# Editing a minibinder against a MOSC domain-containing protein

The target is a MOSC domain-containing protein from Actinomycetes.

Target sequence: MGIPIEIVALVVSRRHAFEGRPQDGPRPDPEPVARTEIELRAELGIVGDRYYAQKIHKNAAVTLIDAASLDEVVRVLDLPEPLDPHLARRNIALRGYPIDELAAHRAADGTRVGGRRFAVDSGAGSVVFQANRPANPCAWMDAVLAPGAMRALRGHGGIRATPLTSGVLRLGPAELTLLD

Starting binder sequence: SRERERLHREIRILLRETRALFAERAAVEASGLSSAEKKRRVAAIRRRIQVLKEMAEVLQDQSRRA

Backbone model:
Amino acid sequence: MGIPIEIVALVVSRRHAFEGRPQDGPRPDPEPVARTEIELRAELGIVGDRYYAQKIHKNAAVTLIDAASLDEVVRVLDLPEPLDPHLARRNIALRGYPIDELAAHRAADGTRVGGRRFAVDSGAGSVVFQANRPANPCAWMDAVLAPGAMRALRGHGGIRATPLTSGVLRLGPAELTLLD
Amino acid sequence: SRERERLHREIRILLRETRALFAERAAVEASGLSSAEKKRRVAAIRRRIQVLKEMAEVLQDQSRRA
């Protein structure tokens, strides 16, 4: 029933790091952004994050990325070392499931297909998400990862999601459950 | 190959230096320096970052073909 995954990075920031010119690098954070756990509130997002309780961002309140997509950037660009999953600044980086497949998309015949519902349980109880549109990579990826990374991440930049339940997610082993 | 290994060493240095320059720019902006001094130092850092980015692009392209 549950698919074994691992949560490898959790990121919370109260500022928008990707402002200004990408070639100048991200804006500094006033405090470290890496977390060992995060608190999610239904329909609001992640406590302490810049998108928390922002109605106009309800469908992008939480972002998730498959860390395997960052491994693929390393391979495609022939980079000399692994990429730190915190650098892409998605809230949740995980391994063990191709998370991009959950996003809303257009089928080959042009029809719109809504995103999937899924749950993640890292030992503190299940948090249910509504997957929404993809989190498309932007030019900031070239700055924070490596030149060429935006193109290498095309279609694999992660997903935007809305938490449908409240709860806590923690780094480490977890289970992902697909919901109908 | 030895050529790919050489290119990787160079790319690693350039990417690490670029990240260090991003951190240096942030430290300058957070400092107690005058606005004029911040502007001058940030401009110099931007120029260096651009040079490193261009060098990294060339080396990455060479590495992929090697």
């Amino acid at each position: 029933m549950g698919i074994p995954i691992e949560i490898v990075a959790l990121v919370v920031s109260r500022r928008h790091a990707f402002e200004g010119r990408p070639q100048d690098g991200p804006r500094p954070d006033p405090e470290p952004v890496a977390r060992t756990e995060i608190e999610l509130r239904a329909e609001l997002g992640i406590v302490g994050d810049r998108y928390y309780a922002q109605k106009i961002h309800k469908n992008a309140a939480v972002t998730l990325i498959d860390a395997a997509s960052l491994d693929e950037v390393v391979r495609v660009l022939d980079l000399p070392e692994p990429l730190d999953p915190h650098l892409a600044r998605r809230n949740i980086a995980l391994r063990g499931y191709p998370i991009d497949e959950l996003a809303a998309h257009r089928a080959a015949d042009g029809t719109r297909v809504g995103g999937r519902r899924f749950a993640v349980d890292s030992g503190a109880g299940s948090v249910v998400f509504q997957a929404n549109r993809p989190a498309n990579p932007c030019a900031w990826m070239d700055a924070v990862l490596a030149p060429g990374a935006m193109r290498a991440l095309r279609g694999h930049g992660g997903i935007r999601a809305t938490p449908l339940t409240s709860g806590v997610l923690r780094l480490g082993p977890a289970e992902l459950t697909l919901l109908d | 190959s030895r050529e790919r290994e050489r290119l990787h060493r160079e790319i690693r240095i350039l990417l690490r230096e670029t990240r260090a320059l991003f951190a240096e720019r942030a430290a300058v902006e957070a400092s107690g320096l005058s606005s004029a001094e911040k502007k001058r130092r940030v401009a110099a850092i931007r120029r260096r970052i651009q040079v490193l980015k261009e060098m990294a692009e060339v080396l990455q392209d060479q590495s992929r073909r090697a």

All structures here are computed, and every effect on binding comes from a calculation rather than an experiment.

## H to Y at position 8, R to F at position 19, E to W at position 57

The binder's H8 hydrogen-bonds to target D78 and rests against P80, R19 bonds to the target's L145 backbone, and E57 touches target P147. What happens when all three are replaced by large aromatic residues?

Predicted affinity is far lower. The mutant has no reliable pose, and no single edit can be blamed.

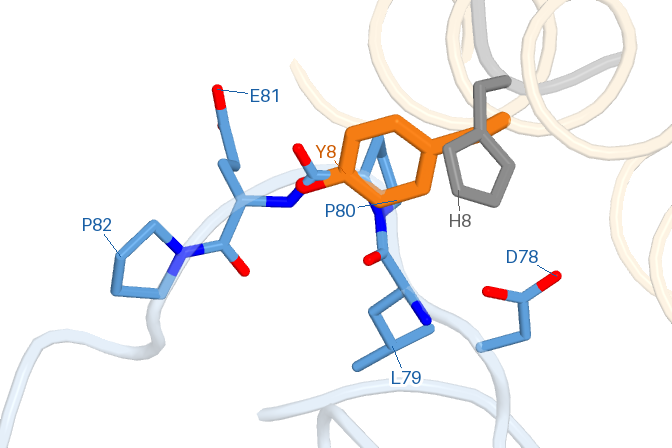
H to Y at position 8, overlaid on the earlier pose near D78 and P80, with the old side chain gray, the new one orange and target residues blue. Dashes in these pictures mark polar contacts in a single prediction; the text counts only contacts that most of the models share.

## H to I at position 8

Binder H8 bonds to both the side chain and backbone of target D78. How does isoleucine compare?

It is predicted to be very harmful. No dependable pose emerges, plausibly because isoleucine's side chain cannot form hydrogen bonds.

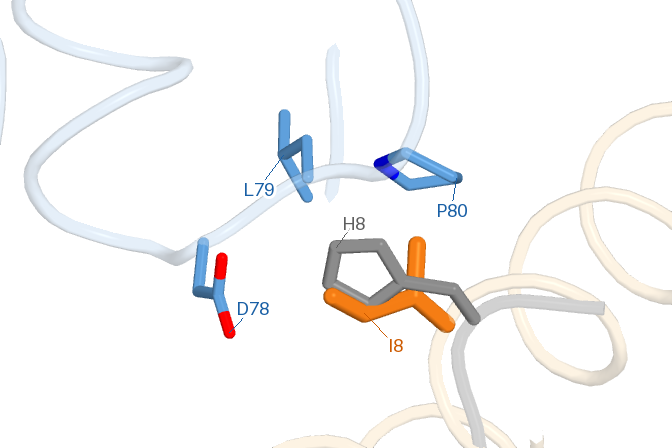
H to I at position 8, overlaid on the earlier pose beside target D78 and P80.

## H to K at position 8

What if lysine takes over histidine's place against the target's acidic D78 and neighboring P80?

The mutant ranks lower, and its placement is uncertain. Complementary charge apparently cannot replace the compact ring's combination of bonding and packing.

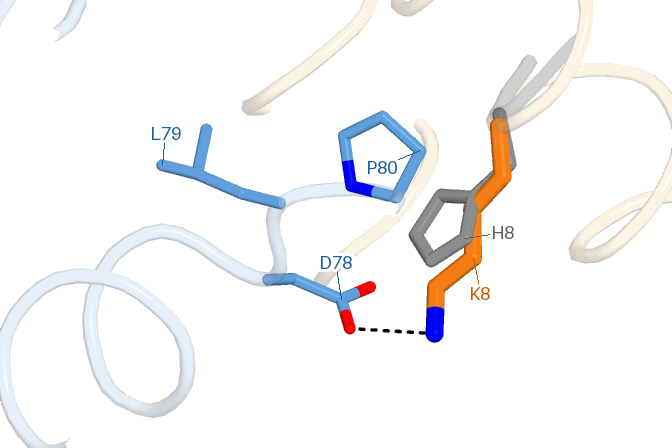
H to K at position 8, near target D78 and P80.

## A to L at position 26

The binder's A26 touches target P28. Does a larger side chain matter here?

The edit is predicted to be harmless but no help, so it is not kept. Leucine still meets P28, while contacts gained with target R21 and D24 may offset those lost at E81 and A146.

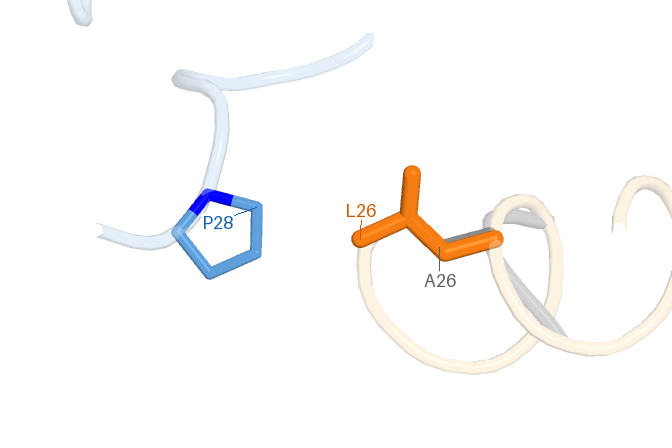
A to L at position 26 beside target P28, with the old binder overlaid on the new pose.

## K to M at position 53

Binder K53 only grazes target P147. What does methionine do in its place?

It is expected to enhance affinity greatly, and this mutant becomes the running best. M53 nestles against target A143 and P147, and binder R25 gains a bond to the target's G25 backbone. A long, uncharged side chain probably suits this nonpolar patch, where lysine's charge would be costly to bury.

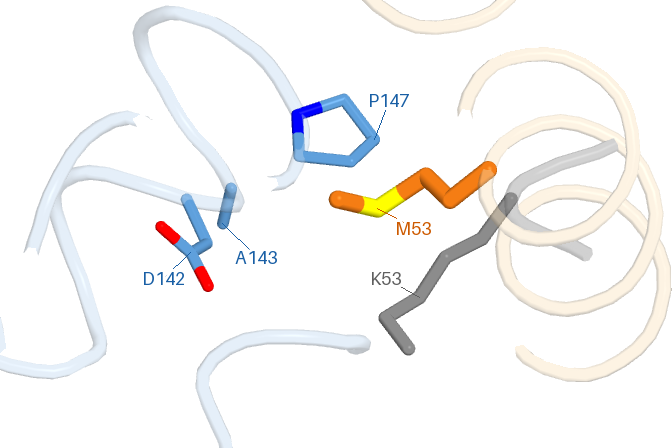
K to M at position 53, near target A143 and P147.

## R to Y at position 19, E to R at position 57, R to G at position 64

These binder residues meet the target's L145 backbone, P147 and L77, respectively. How does replacing them together fare?

The combination is strongly disfavored by the calculation and yields no trustworthy pose. Losing arginine's backbone bond could matter, as could glycine loosening the helix, but the causes cannot be separated.

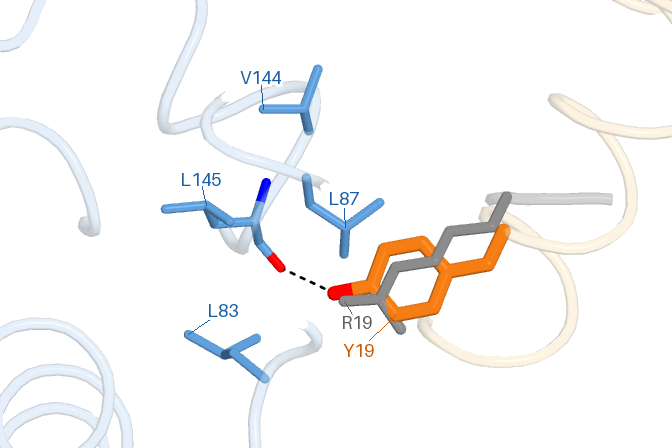
R to Y at position 19, near target V144 and L145.

## R to H at position 12, A to S at position 26

Binder R12 lies against target P80 and forms a salt bridge with E81, while A26 touches target P28. What follows from these two edits?

Predicted affinity is lower. S26 still touches P28, but H12 keeps only a hydrogen bond to E81. Binder R16 also loses its bridge to E81, and L15 leaves target A146. Weaker charge pairing is a likely cause, though neither edit is isolated.

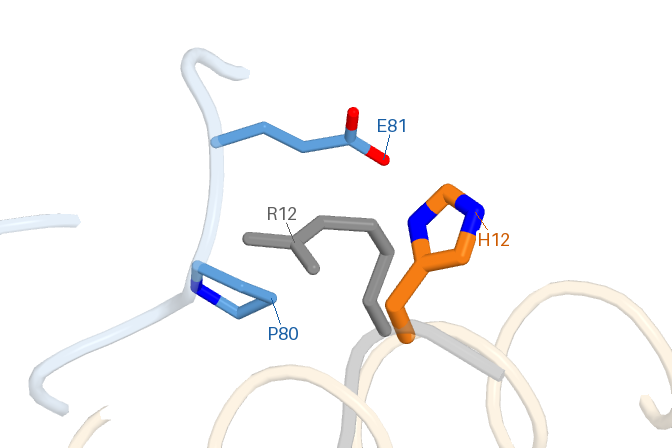
R to H at position 12, beside target P80 and E81.

## H to I at position 8, R to K at position 16

Binder H8 bonds to target D78, and R16 pairs with target E81. What does this pair of edits do to the running best?

The mutant ranks far lower, with no convincing pose. Isoleucine alone sufficed for such a drop earlier, so little is learned about K16.

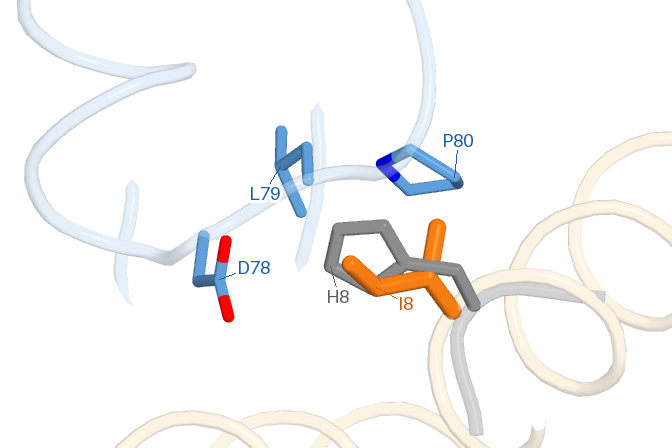
H to I at position 8, overlaid on the earlier pose near target D78 and P80.

## R to M at position 12

The binder's R12 both packs against and pairs with target E81, and also touches P80. How does methionine compare?

This edit is expected to reduce affinity sharply. The pose becomes unreliable, suggesting that length without positive charge is insufficient beside E81.

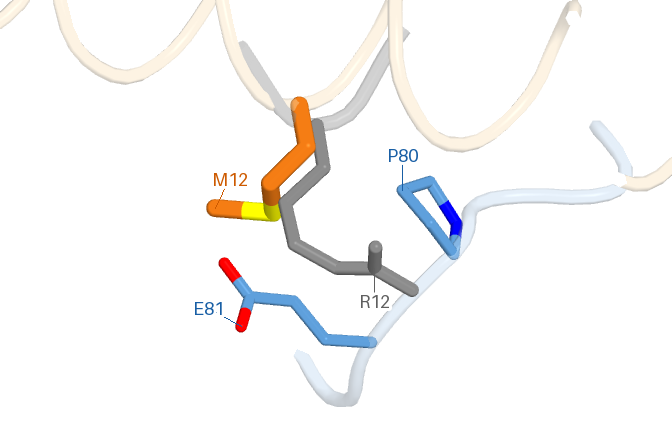
R to M at position 12, near target P80 and E81.

## S to H at position 63

Binder S63 hydrogen-bonds to target D78. What happens with histidine, another hydrogen-bond donor?

The change is predicted to be very harmful. The model cannot place the binder with confidence, perhaps because the ring crowds a spot that fits a small hydroxyl.

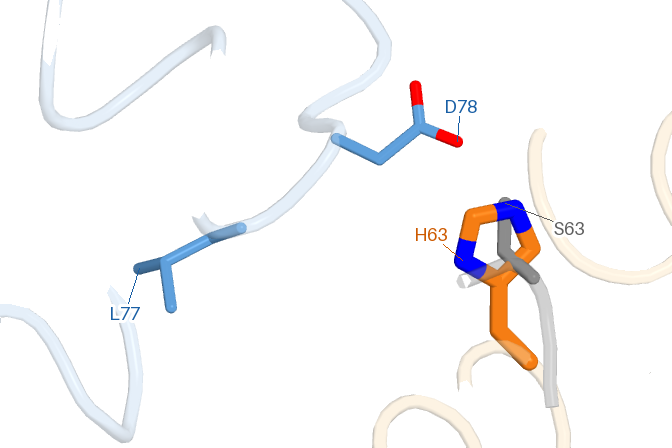
S to H at position 63, beside target L77 and D78.

## H to L at position 8, R to K at position 19

The binder's H8 and R19 bond to target D78 and the L145 backbone, respectively. How do leucine and lysine fare?

Predicted affinity is much lower, and no firm pose results. This fits a need for histidine at position 8, although K19 may contribute.

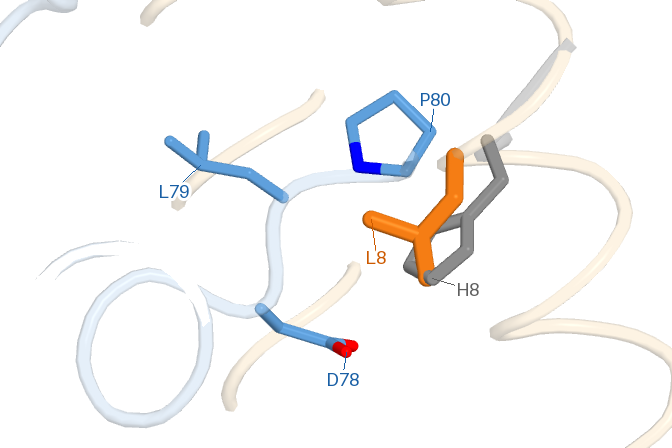
H to L at position 8, overlaid on the earlier pose near target D78 and P80.

## R to H at position 16, I to Q at position 49, M to V at position 53

Binder R16 pairs with target E81, I49 brushes target Q23, and M53 covers target A143 and P147. What is the net effect of these edits?

The calculation disfavors them. Q49 gains packing and a backbone hydrogen bond with Q23, but H16 has no lasting target contact and V53 hardly reaches P147. The losses from shortening two side chains probably outweigh the gain.

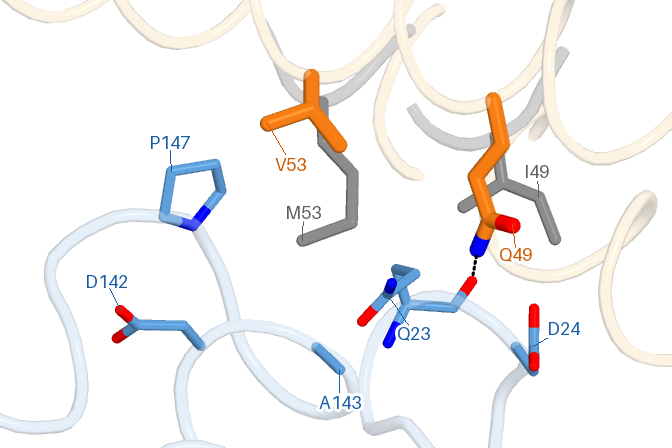
M to V at position 53 and I to Q at position 49, with target Q23, A143 and P147.

## R to H at position 16, F to M at position 22

Binder R16 bridges to target E81, while F22 spans target D24, G25, P26 and A143. What happens when both change?

The mutant ranks lower. H16 again loses E81, and M22 retains only A143. A flat ring seems to cover the target's D24 to P26 stretch better, but either edit could explain the drop.

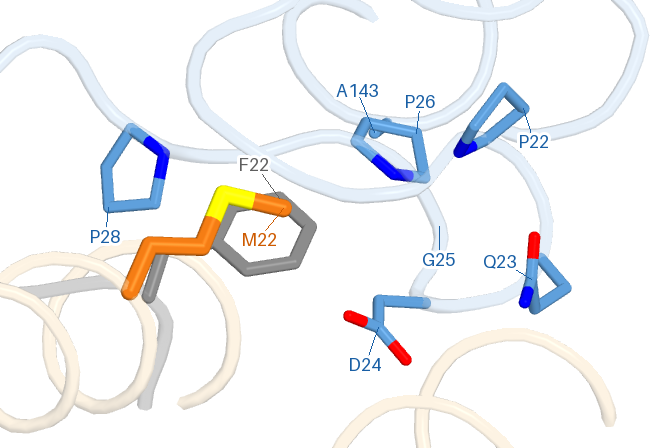
F to M at position 22, near target D24, G25, P26 and A143.

## I to V at position 49, E to K at position 54

Binder I49 just skims target Q23, and E54 has no stable target contact. Do these edits matter?

Together they are predicted to be helpful, and both enter the running best. V49 and binder Q50 now pack against Q23, while M53 trades target P147 for D142. K54 makes no lasting contact. The smaller valine may let the helix settle closer, though its contribution is not isolated.

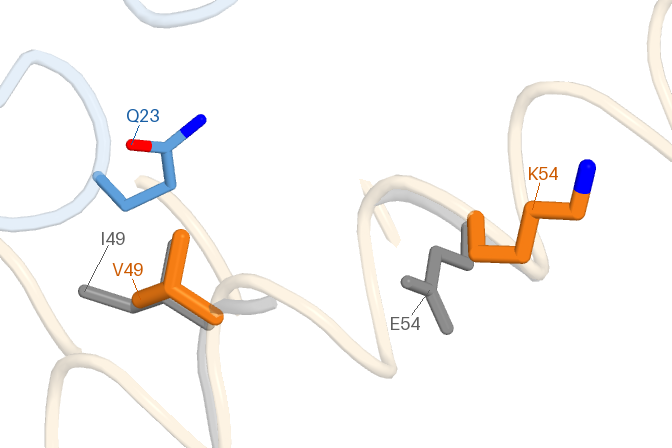
I to V at position 49 and E to K at position 54, with target Q23.

## R to H at position 4, Q to F at position 60

Binder R4 forms a salt bridge with target D78, while Q60 touches target L79 and bonds to the P147 backbone. How does the double mutant compare?

It ranks far below the running best and lacks a credible pose. Histidine is mostly uncharged and phenylalanine cannot supply that hydrogen bond, so either could be responsible.

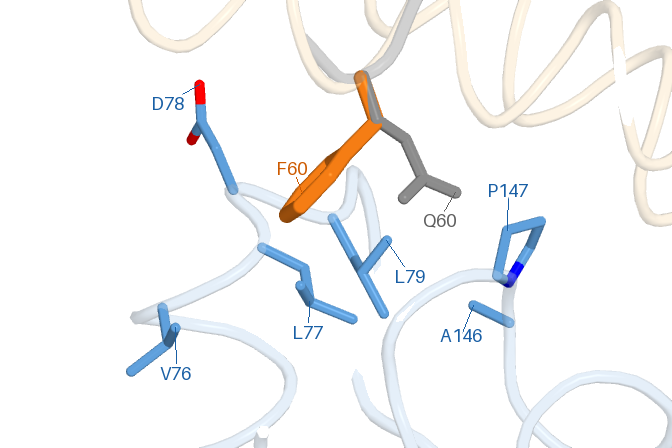
Q to F at position 60, overlaid on the earlier pose near target L79 and P147.

## I to V at position 11, Q to N at position 50, E to W at position 57

These binder residues rest on target P80, Q23 and P147, respectively. What comes of shortening two and enlarging the third?

The edits are expected to reduce affinity. Each new residue keeps the same partner, so the contacts do not explain the decline.

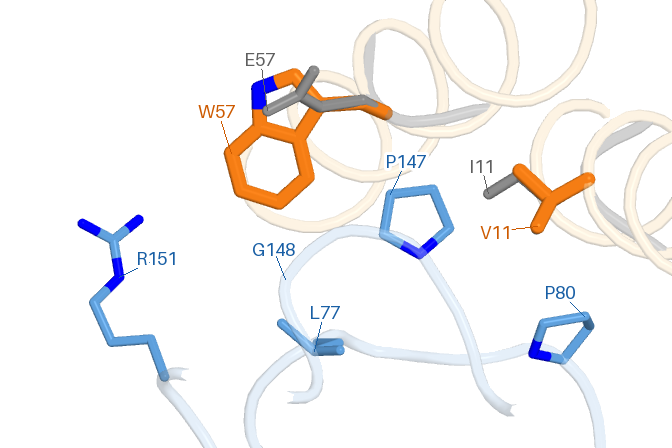
E to W at position 57 and I to V at position 11, near target P147 and P80.

## E to K at position 57

Binder E57 leans on target P147. Does reversing its charge matter?

Predicted affinity is about the same, and the running best stands. K57 also touches P147, suggesting that this contact relies on the side chain's carbon stem rather than its charge.

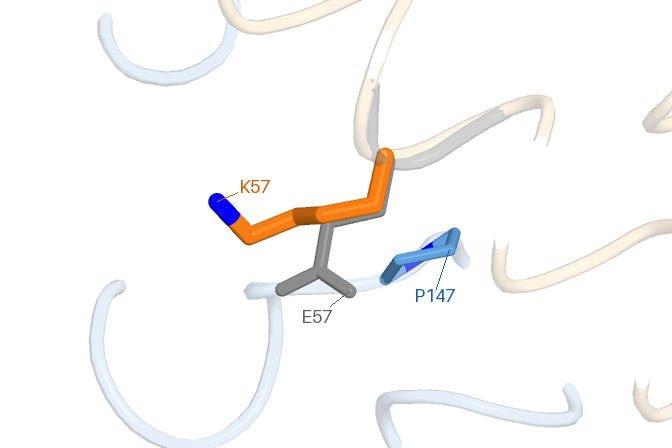
E to K at position 57, beside target P147.

## Q to I at position 50, M to R at position 55, R to K at position 64

Binder Q50 touches target Q23, M55 has no persistent target contact, and R64 lies against target L77. How do these edits fare together?

The calculation favors them, and all three are carried forward. I50 and K64 keep the same partners, and R55 makes no steady contact. Isoleucine may pack more snugly, but the contacts do not show which edit helps.

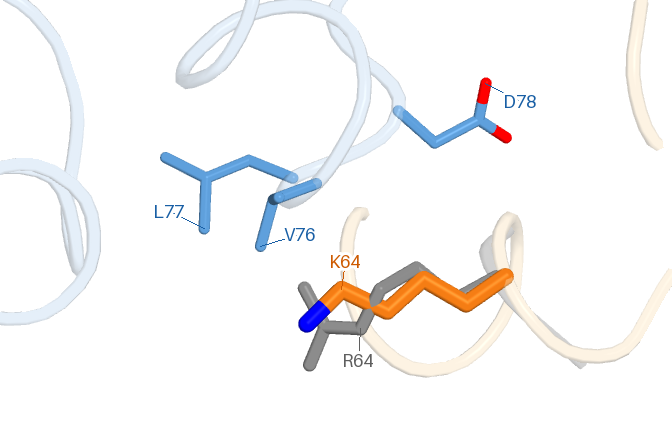
R to K at position 64, near target V76, L77 and D78.

## What this target wants from a binder

The best design overall carries V49, I50, M53, K54, R55 and K64. It ranks far above the start and has a confidently predicted interface.

Final binder sequence: SRERERLHREIRILLRETRALFAERAAVEASGLSSAEKKRRVAAIRRRVIVLMKRAEVLQDQSKRA

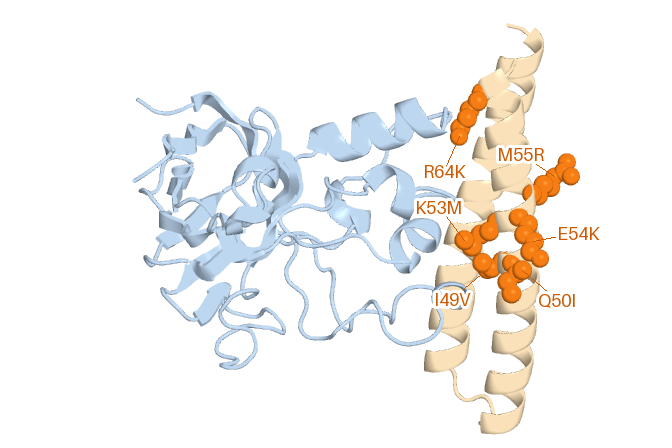
The whole final complex, with the target pale blue, the binder pale orange and side chains changed from the start as orange spheres.

The predictions favor matching the target's acidic D78 to E81 loop with precise polar partners. At D78, that means histidine at binder position 8 and the small hydroxyl of S63. At E81, it means arginine at position 12. Binder R4 and R16 add salt bridges, R19 and Q60 bond to the target backbone, and F22 covers target D24 to P26. These five seem worth keeping, although they are only changed in combinations.

The clearest predicted gain comes from a long, uncharged methionine at position 53, beside target A143. Valine at 49 and isoleucine at 50, both against target Q23, belong to favored combinations. Position 26 tolerates leucine, and position 57 accepts either charge.

The predictions argue against nonpolar residues or lysine at position 8, removing the charge at 12, adding bulk at 63, and placing lysine at 53.